Residue replacements in a nanobody against phosphoribosylaminoimidazolesuccinocarboxamide synthase

Target sequence: MKLITEGKVKTVYQGDDAQQVIIEYHDKVTAGNGEMVDHPLGKGSLCCSISALIFETLAKEHIPTHYINMVGANKMICKKVEIVPLEVICRNRAAGSIVRETTLQEGYSLPHPIVEFFLKDDSKHDPLLTKDRVRLMGYDPEPFIEMTLRINDILRSVFYITGIDLVDFKIEFGYTAHGELLLADEISPDSMRLWKIGGDERFDKDLFRNDEGDIVPAYREILDRLQPLAIQ

Starting nanobody: ELQLVESGGGLVQAGGSLTVSCAASGFTNNTVYTGWSRQAPGKERELVAAILLERIIYYADTVKGRFTISRDNAKNTLYLQMNSLKPEDTAMYYCAKGLFRGGDVTDYWGQGTQVTVSG

The predicted pose of the binder on its target:
């Protein structure tokens, strides 16, 4: 397979179809802008399976995504897109950078969901962008906001019924060669904050960031909770 | 104000069937789920069936394959068809709705309708 891009935890190969790629998920977790690294066995296949289930659920709810299907345990075939160089974060509850950068306390329930944009540029430490700055970069922020809030409505409900509070998540978008805007990249506990309702347990990458536990059993728990809903 | 009114409960023989319904009125924005919870004497309330959005359906393991949830959006009515009823299904059945209030969920219930399974 011909390599297109090698990321921190995923590798992208050219597919047999010119409009498709193959994304390989690795047994690798990183934090601190790549300064913290580990290689948990089985993590890649868990993130791949969880992302596939979420993309399938979103597609049933008419969200356009790049996902086509899984190949083996840790690879997926996706539509080829040019990635928009933005990280789009939706927040329902305060955690992470919003706690460090405002007066909000961790766990504060936001009065309504918010959508924030960050530049995908590690050398600049992914700075926060206002909507006007997104426009200066040549992108209309409103379609991203609308789709992100729709995704949030779907995922909040799905996780809630399984006993999980969806605190926040990061997504990325891309355009096909024909100009179609698709949800791209991945949606997994690597890019979400997932807290147990009625307890203190976390099921996401913060376990690794904070040295608070093993992410493989936590990610498996998320997969196990989601699988019964996907069958229905 | 959200109001949930259940009806259709009653006494039924084991192995029988019963349909309960819920008429809903009031606020419907920010809905997490709409469904049915039940509470047997001396037990905690449990969610037995729910509809998320329009297409995602949840059933508790204890009722899966026997109960069917549906709704008629034109009438704002939620239904629970209960087949192959067992004495263990005896409970007060509540129409339930969860609403997002910011980052939290608030659950609402009606007064309930009694289902009693004998034999």

The site on this synthase is largely helical. The nanobody's binding loops CDR1 and CDR2 meet target S157, V158, Y160 and I161, with CDR2 extending to target E61 and L229. CDR3 lies against target R156 and Y160 and the target's loop residues R93, S109 and L110. Numbering runs sequentially along each chain and follows no antibody scheme.

All structures and outcomes here are computed predictions, untested by experiment. Each step modifies the current lead, meaning the best design so far.

Step 1 combines L52W and I57H in CDR2, and the predicted loss is large. Binder L52 originally nestles against target S157, V158 and I161, while binder I57 only grazes target L229 and Q232. The variant cannot be placed reliably on the target. Tryptophan may be too bulky for the leucine's space, but the two replacements cannot be judged separately, and both are dropped.

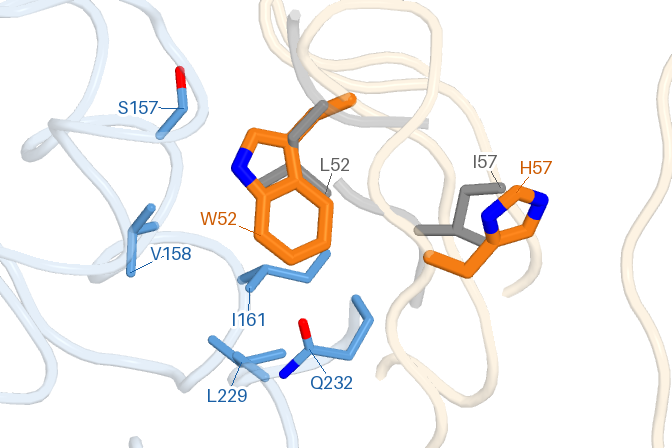
L52W and I57H near target S157, V158, I161, L229 and Q232, with old side chains gray, new ones orange and target residues blue. In every panel, a dashed line is a polar contact in that particular model; only those that persist from model to model count as bonds in the text.

Step 2 tries I57T alone, and the modelled interaction is essentially unchanged. Like isoleucine, the smaller, polar threonine hardly reaches target L229 and Q232, which suggests that neither contributes much. The current lead keeps I57.

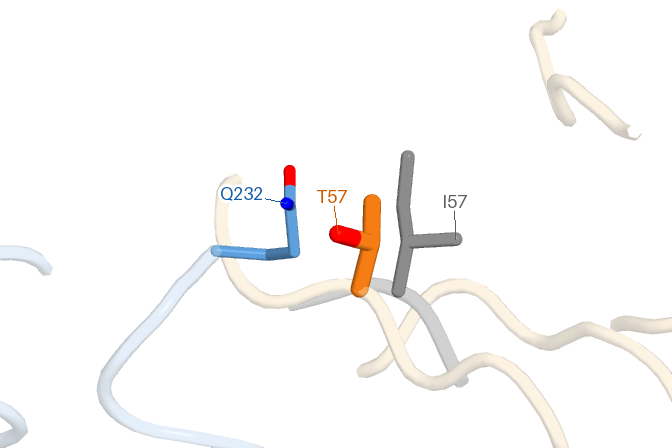
I57T beside target Q232.

Step 3, D107E in CDR3, brings a predicted gain. The aspartate only brushes target Y160, whereas glutamate, longer by a methylene group, rests against the tyrosine and hydrogen-bonds to it. That closer engagement probably explains the gain, and this variant becomes the current lead.

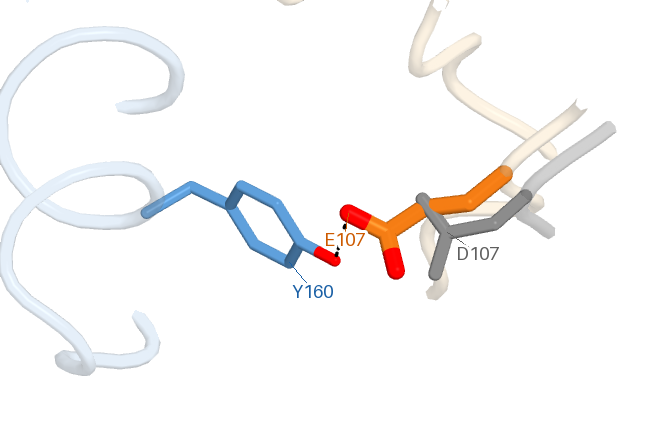
D107E beside target Y160.

Step 4 introduces G102T in CDR3, which underperforms in silico. The glycine backbone hydrogen-bonds to target R156, but threonine merely skims target S109, L110 and P111. Binder G103 takes over the bond to R156 while losing its own to target R93 and L110. Glycine permits backbone shapes that a branched residue resists, so the loop probably has to rearrange. G102 stays.

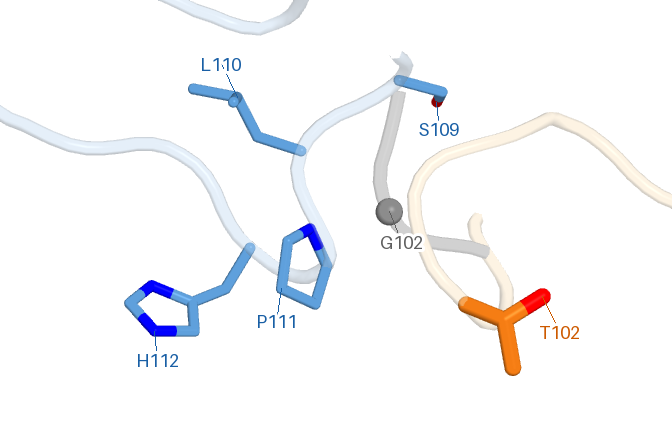
G102T with target S109, L110, P111 and H112.

With V105E in CDR3, step 5, the modelled interaction gets weaker. Both side chains lie against target Y160, but glutamate brings a negative charge close to target D165. Binder V32 also loses its contact with that tyrosine, although binder D104 gains a backbone hydrogen bond to target S109. Charge repulsion is the likely cost, and the valine is retained.

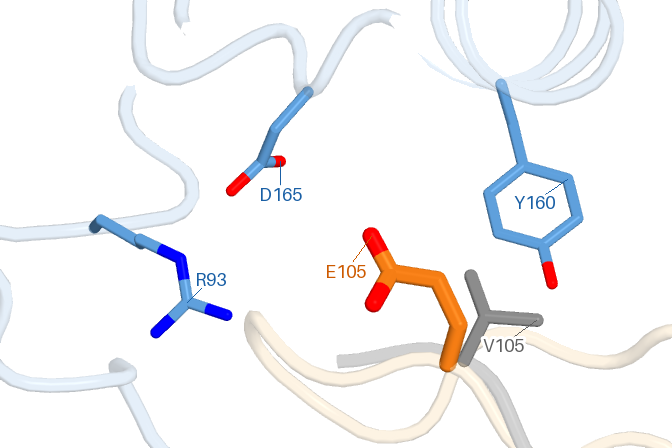
V105E among target R93, Y160 and D165.

Step 6 makes Y58P in CDR2, and the predicted effect is negative. The tyrosine leans on target I161 and L229. Proline touches target L229 and Q232 but leaves I161, and a new contact between binder R55 and target K60 does not compensate. Lost cover of the hydrophobic isoleucine is a plausible cause, perhaps compounded by proline's rigid backbone. The replacement is discarded.

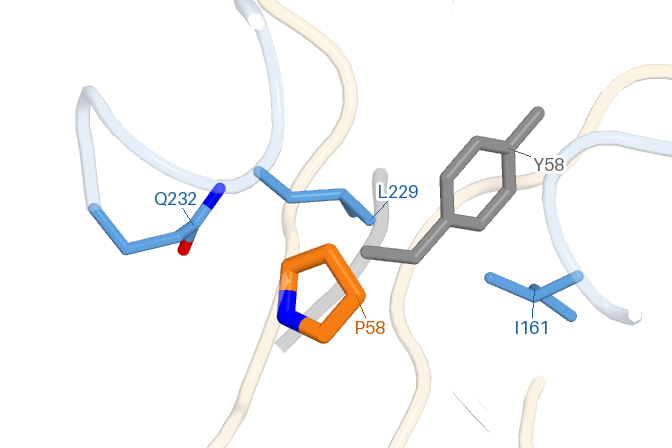
Y58P with target I161, L229 and Q232.

Step 7 pairs Y58R with Y59A in CDR2, and the result is inferior by the score. Arginine keeps the contact with target I161 but gives up L229, while alanine loses the hold that binder Y59 has on target Q232. Broad aromatic side chains seem to suit this surface, though either replacement could be responsible. Both tyrosines remain.

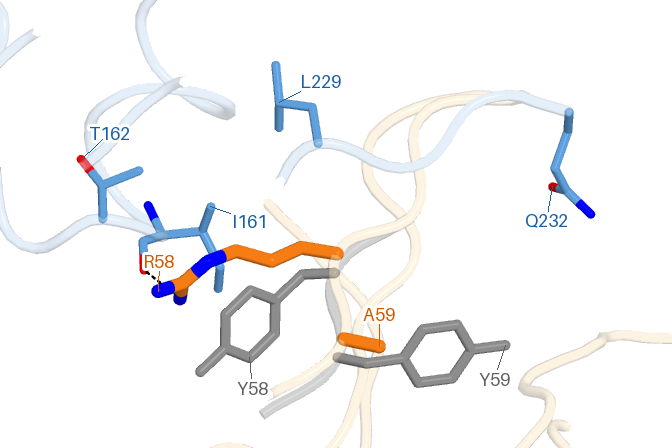
Y58R and Y59A near target I161, T162, L229 and Q232.

Step 8, R55S in CDR2, outperforms the current lead in silico. In that lead, the arginine hydrogen-bonds to the target's K60 backbone and to H62, rests on that histidine, and makes a backbone hydrogen bond to target E61. Serine keeps only the backbone bond, but adds a bond from its hydroxyl to the same glutamate. A short polar group may serve better here than a long, flexible one that is costly to immobilize. S55 is carried forward.

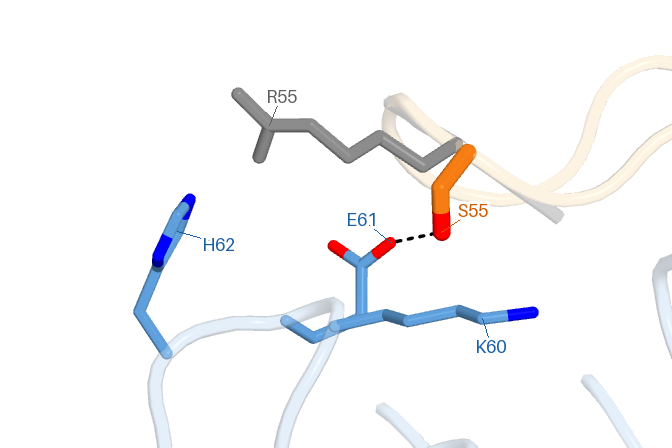
R55S beside target K60, E61 and H62.

Step 9 joins I56K in CDR2 with V105D in CDR3, and the modelled interaction gets much weaker. The original side chains sit against target T57 and Y160, respectively, and the variant yields no trustworthy arrangement to inspect. Both replacements put charge where a hydrophobic group was, and aspartate might be repelled by target D165, as proposed for glutamate in step 5. Their shares of the loss are unknown, and neither is kept.

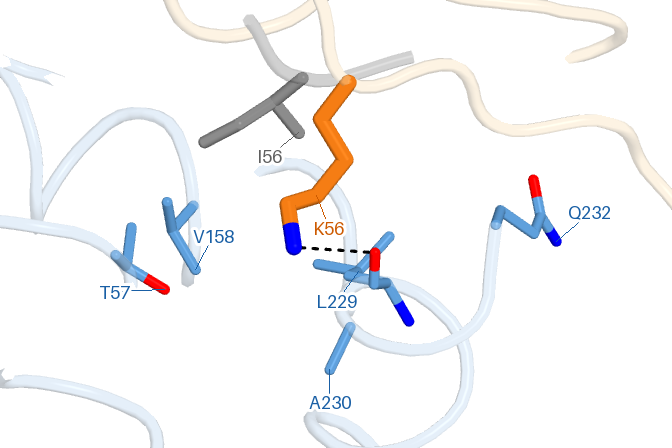
I56K with target T57, V158, L229, A230 and Q232.

Step 10 makes V32A in CDR1 and L53G in CDR2, and the predicted effect is positive. Alanine preserves the backbone hydrogen bond to target S157 but sheds valine's packing against S157 and Y160. Glycine gives up leucine's contact with target I154 and scarcely reaches target E61, which binder I56 now touches. Binder D104 also loses a hydrogen bond to target S109. These mostly lost contacts do not explain the gain, and neither replacement can be credited alone. Both enter the current lead.

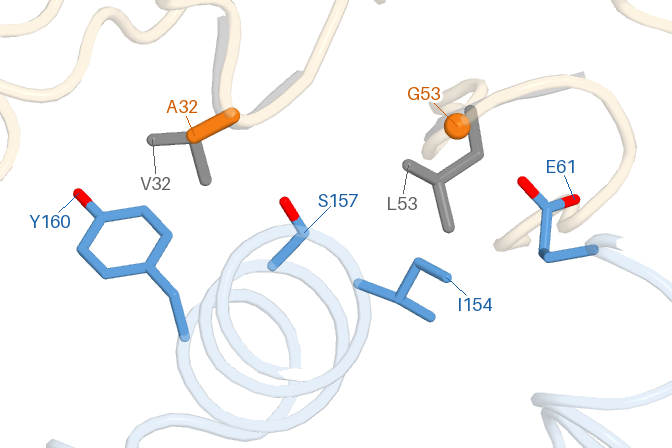
V32A and L53G near target E61, I154, S157 and Y160.

Step 11 combines Y59Q in CDR2 with E107Y in CDR3, for a predicted loss. Glutamine has no stable contact in place of the tyrosine's with target Q232. Binder position 107 still hydrogen-bonds to target Y160, and binder T31 gains a backbone bond to target S157. As in step 7, removing Y59 accompanies a loss, but neither step isolates it. The pair is set aside.

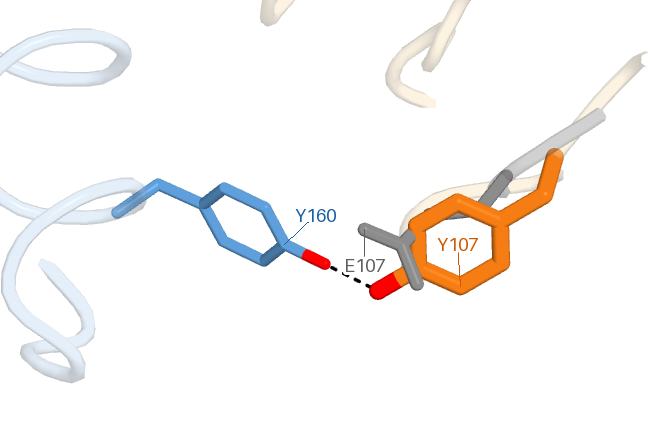
E107Y beside target Y160.

Step 12, E54N in CDR2, is about level by the score. Asparagine maintains the backbone hydrogen bond to target E61 but lacks glutamate's bond to target H62, so that side-chain bond appears dispensable. The current lead keeps E54.

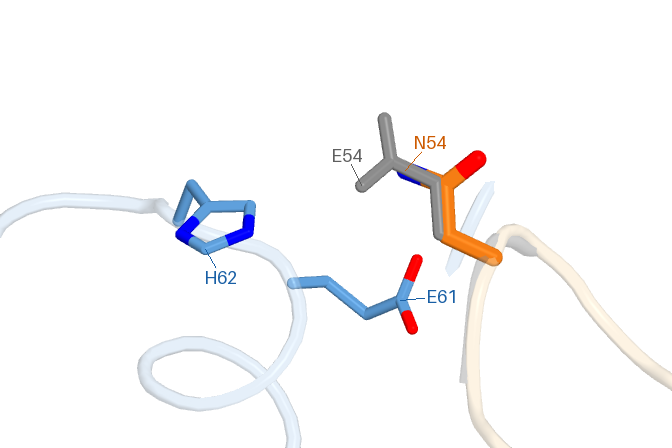
E54N with target E61 and H62.

In step 13, G103K in CDR3 underperforms by a wide margin in silico. The glycine backbone hydrogen-bonds to target R93 and S109 and to the backbone of target L110. Lysine lies against S109 and keeps that bond, but the others disappear, as does the bond from binder G102 to target R156. A side chain here probably prevents the loop's close approach. G103 is retained.

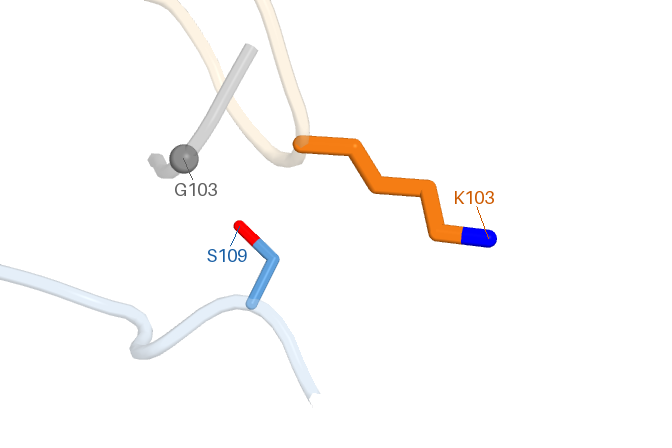
G103K beside target S109, with the old binder superimposed on the new pose.

Step 14 applies E107D in CDR3, and the predicted effect is roughly neutral. This reverses step 3, yet aspartate now hydrogen-bonds to target Y160 as glutamate does. The intervening replacements may have brought the shorter side chain within reach, suggesting that the contact matters more than the length. E107 stays.

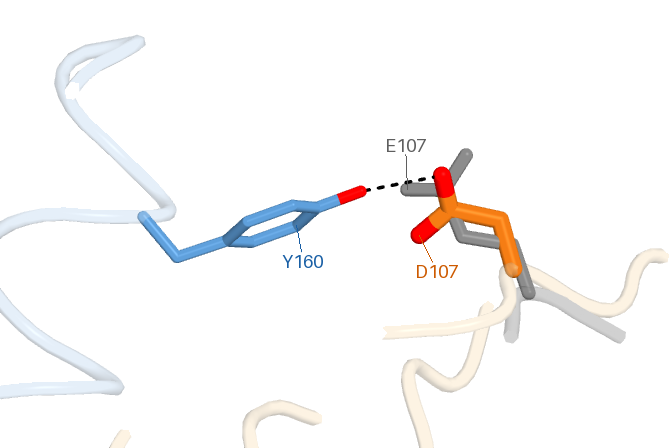
E107D beside target Y160.

Step 15 tests L52N in CDR2, and the variant is inferior by the score. Asparagine trades leucine's packing against target S157, V158 and I161 for a hydrogen bond to that serine. Binder framework residue L47 also loses target I161, and binder I56 shifts from target T57 and E61 to V158. Since the two side chains are similar in size, this largely nonpolar patch probably needs leucine's hydrophobic surface. L52 remains.

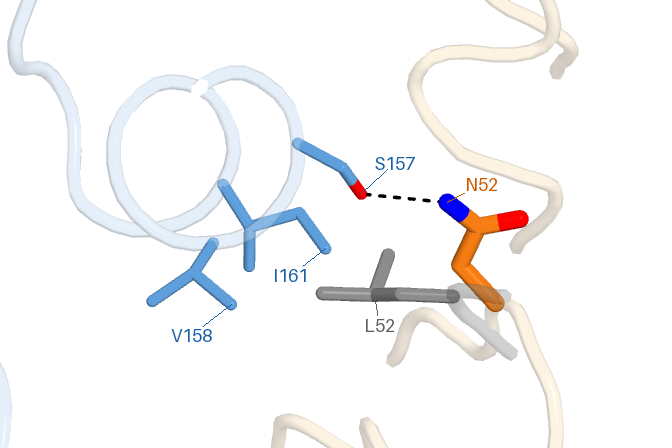
L52N among target S157, V158 and I161.

Step 16, D104N in CDR3, gives no clear predicted gain or loss. The salt bridge to target R93 becomes a hydrogen bond from a neutral amide, so a polar partner seems sufficient even without the charge. The current lead keeps D104.

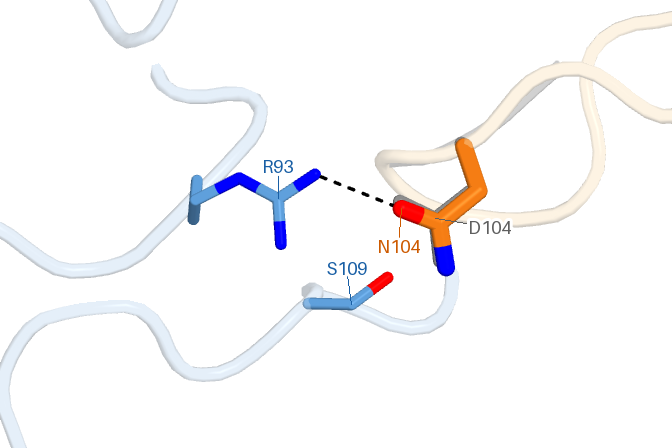
D104N with target R93 and S109.

The best design overall carries V32A, L53G, R55S and D107E. It is far superior to the starting nanobody by the score, and its interface is predicted with confidence.

Its sequence: ELQLVESGGGLVQAGGSLTVSCAASGFTNNTAYTGWSRQAPGKERELVAAILGESIIYYADTVKGRFTISRDNAKNTLYLQMNSLKPEDTAMYYCAKGLFRGGDVTEYWGQGTQVTVSG

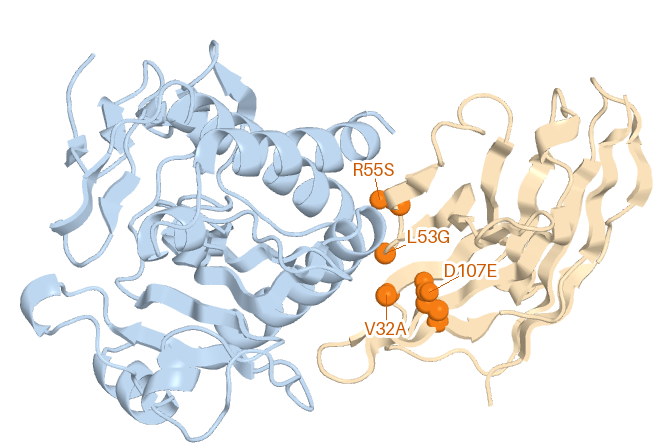
The whole final complex, with the target pale blue, the binder pale orange and side chains that differ from the start as orange spheres.

Against this target, the predictions favor hydrophobic cover of the helical surface around V158, Y160, I161 and L229, supplied by binder Y33, L47, L52, Y58 and V105. Leucine at 52, tyrosine at 58 and valine at 105 each have support from a single replacement. Binder I56 and Y59 look worth keeping, though that evidence comes from paired replacements, and Y33 and L47 are untested. The predictions also favor glycines at binder 102 and 103, whose backbone bonds to target R156, R93, S109 and L110.

Elsewhere, the models prefer serine at binder 55 facing target E61, and small residues at binder 32 and 53, taken together. They accept either acidic residue at binder 107 when it reaches target Y160, and tolerate asparagine at binder 54 or 104 and threonine at 57. They argue against adding side chains to the binder's glycine pair, placing negative charge near target D165, and exchanging hydrophobic packing at binder 52 for a hydrogen bond.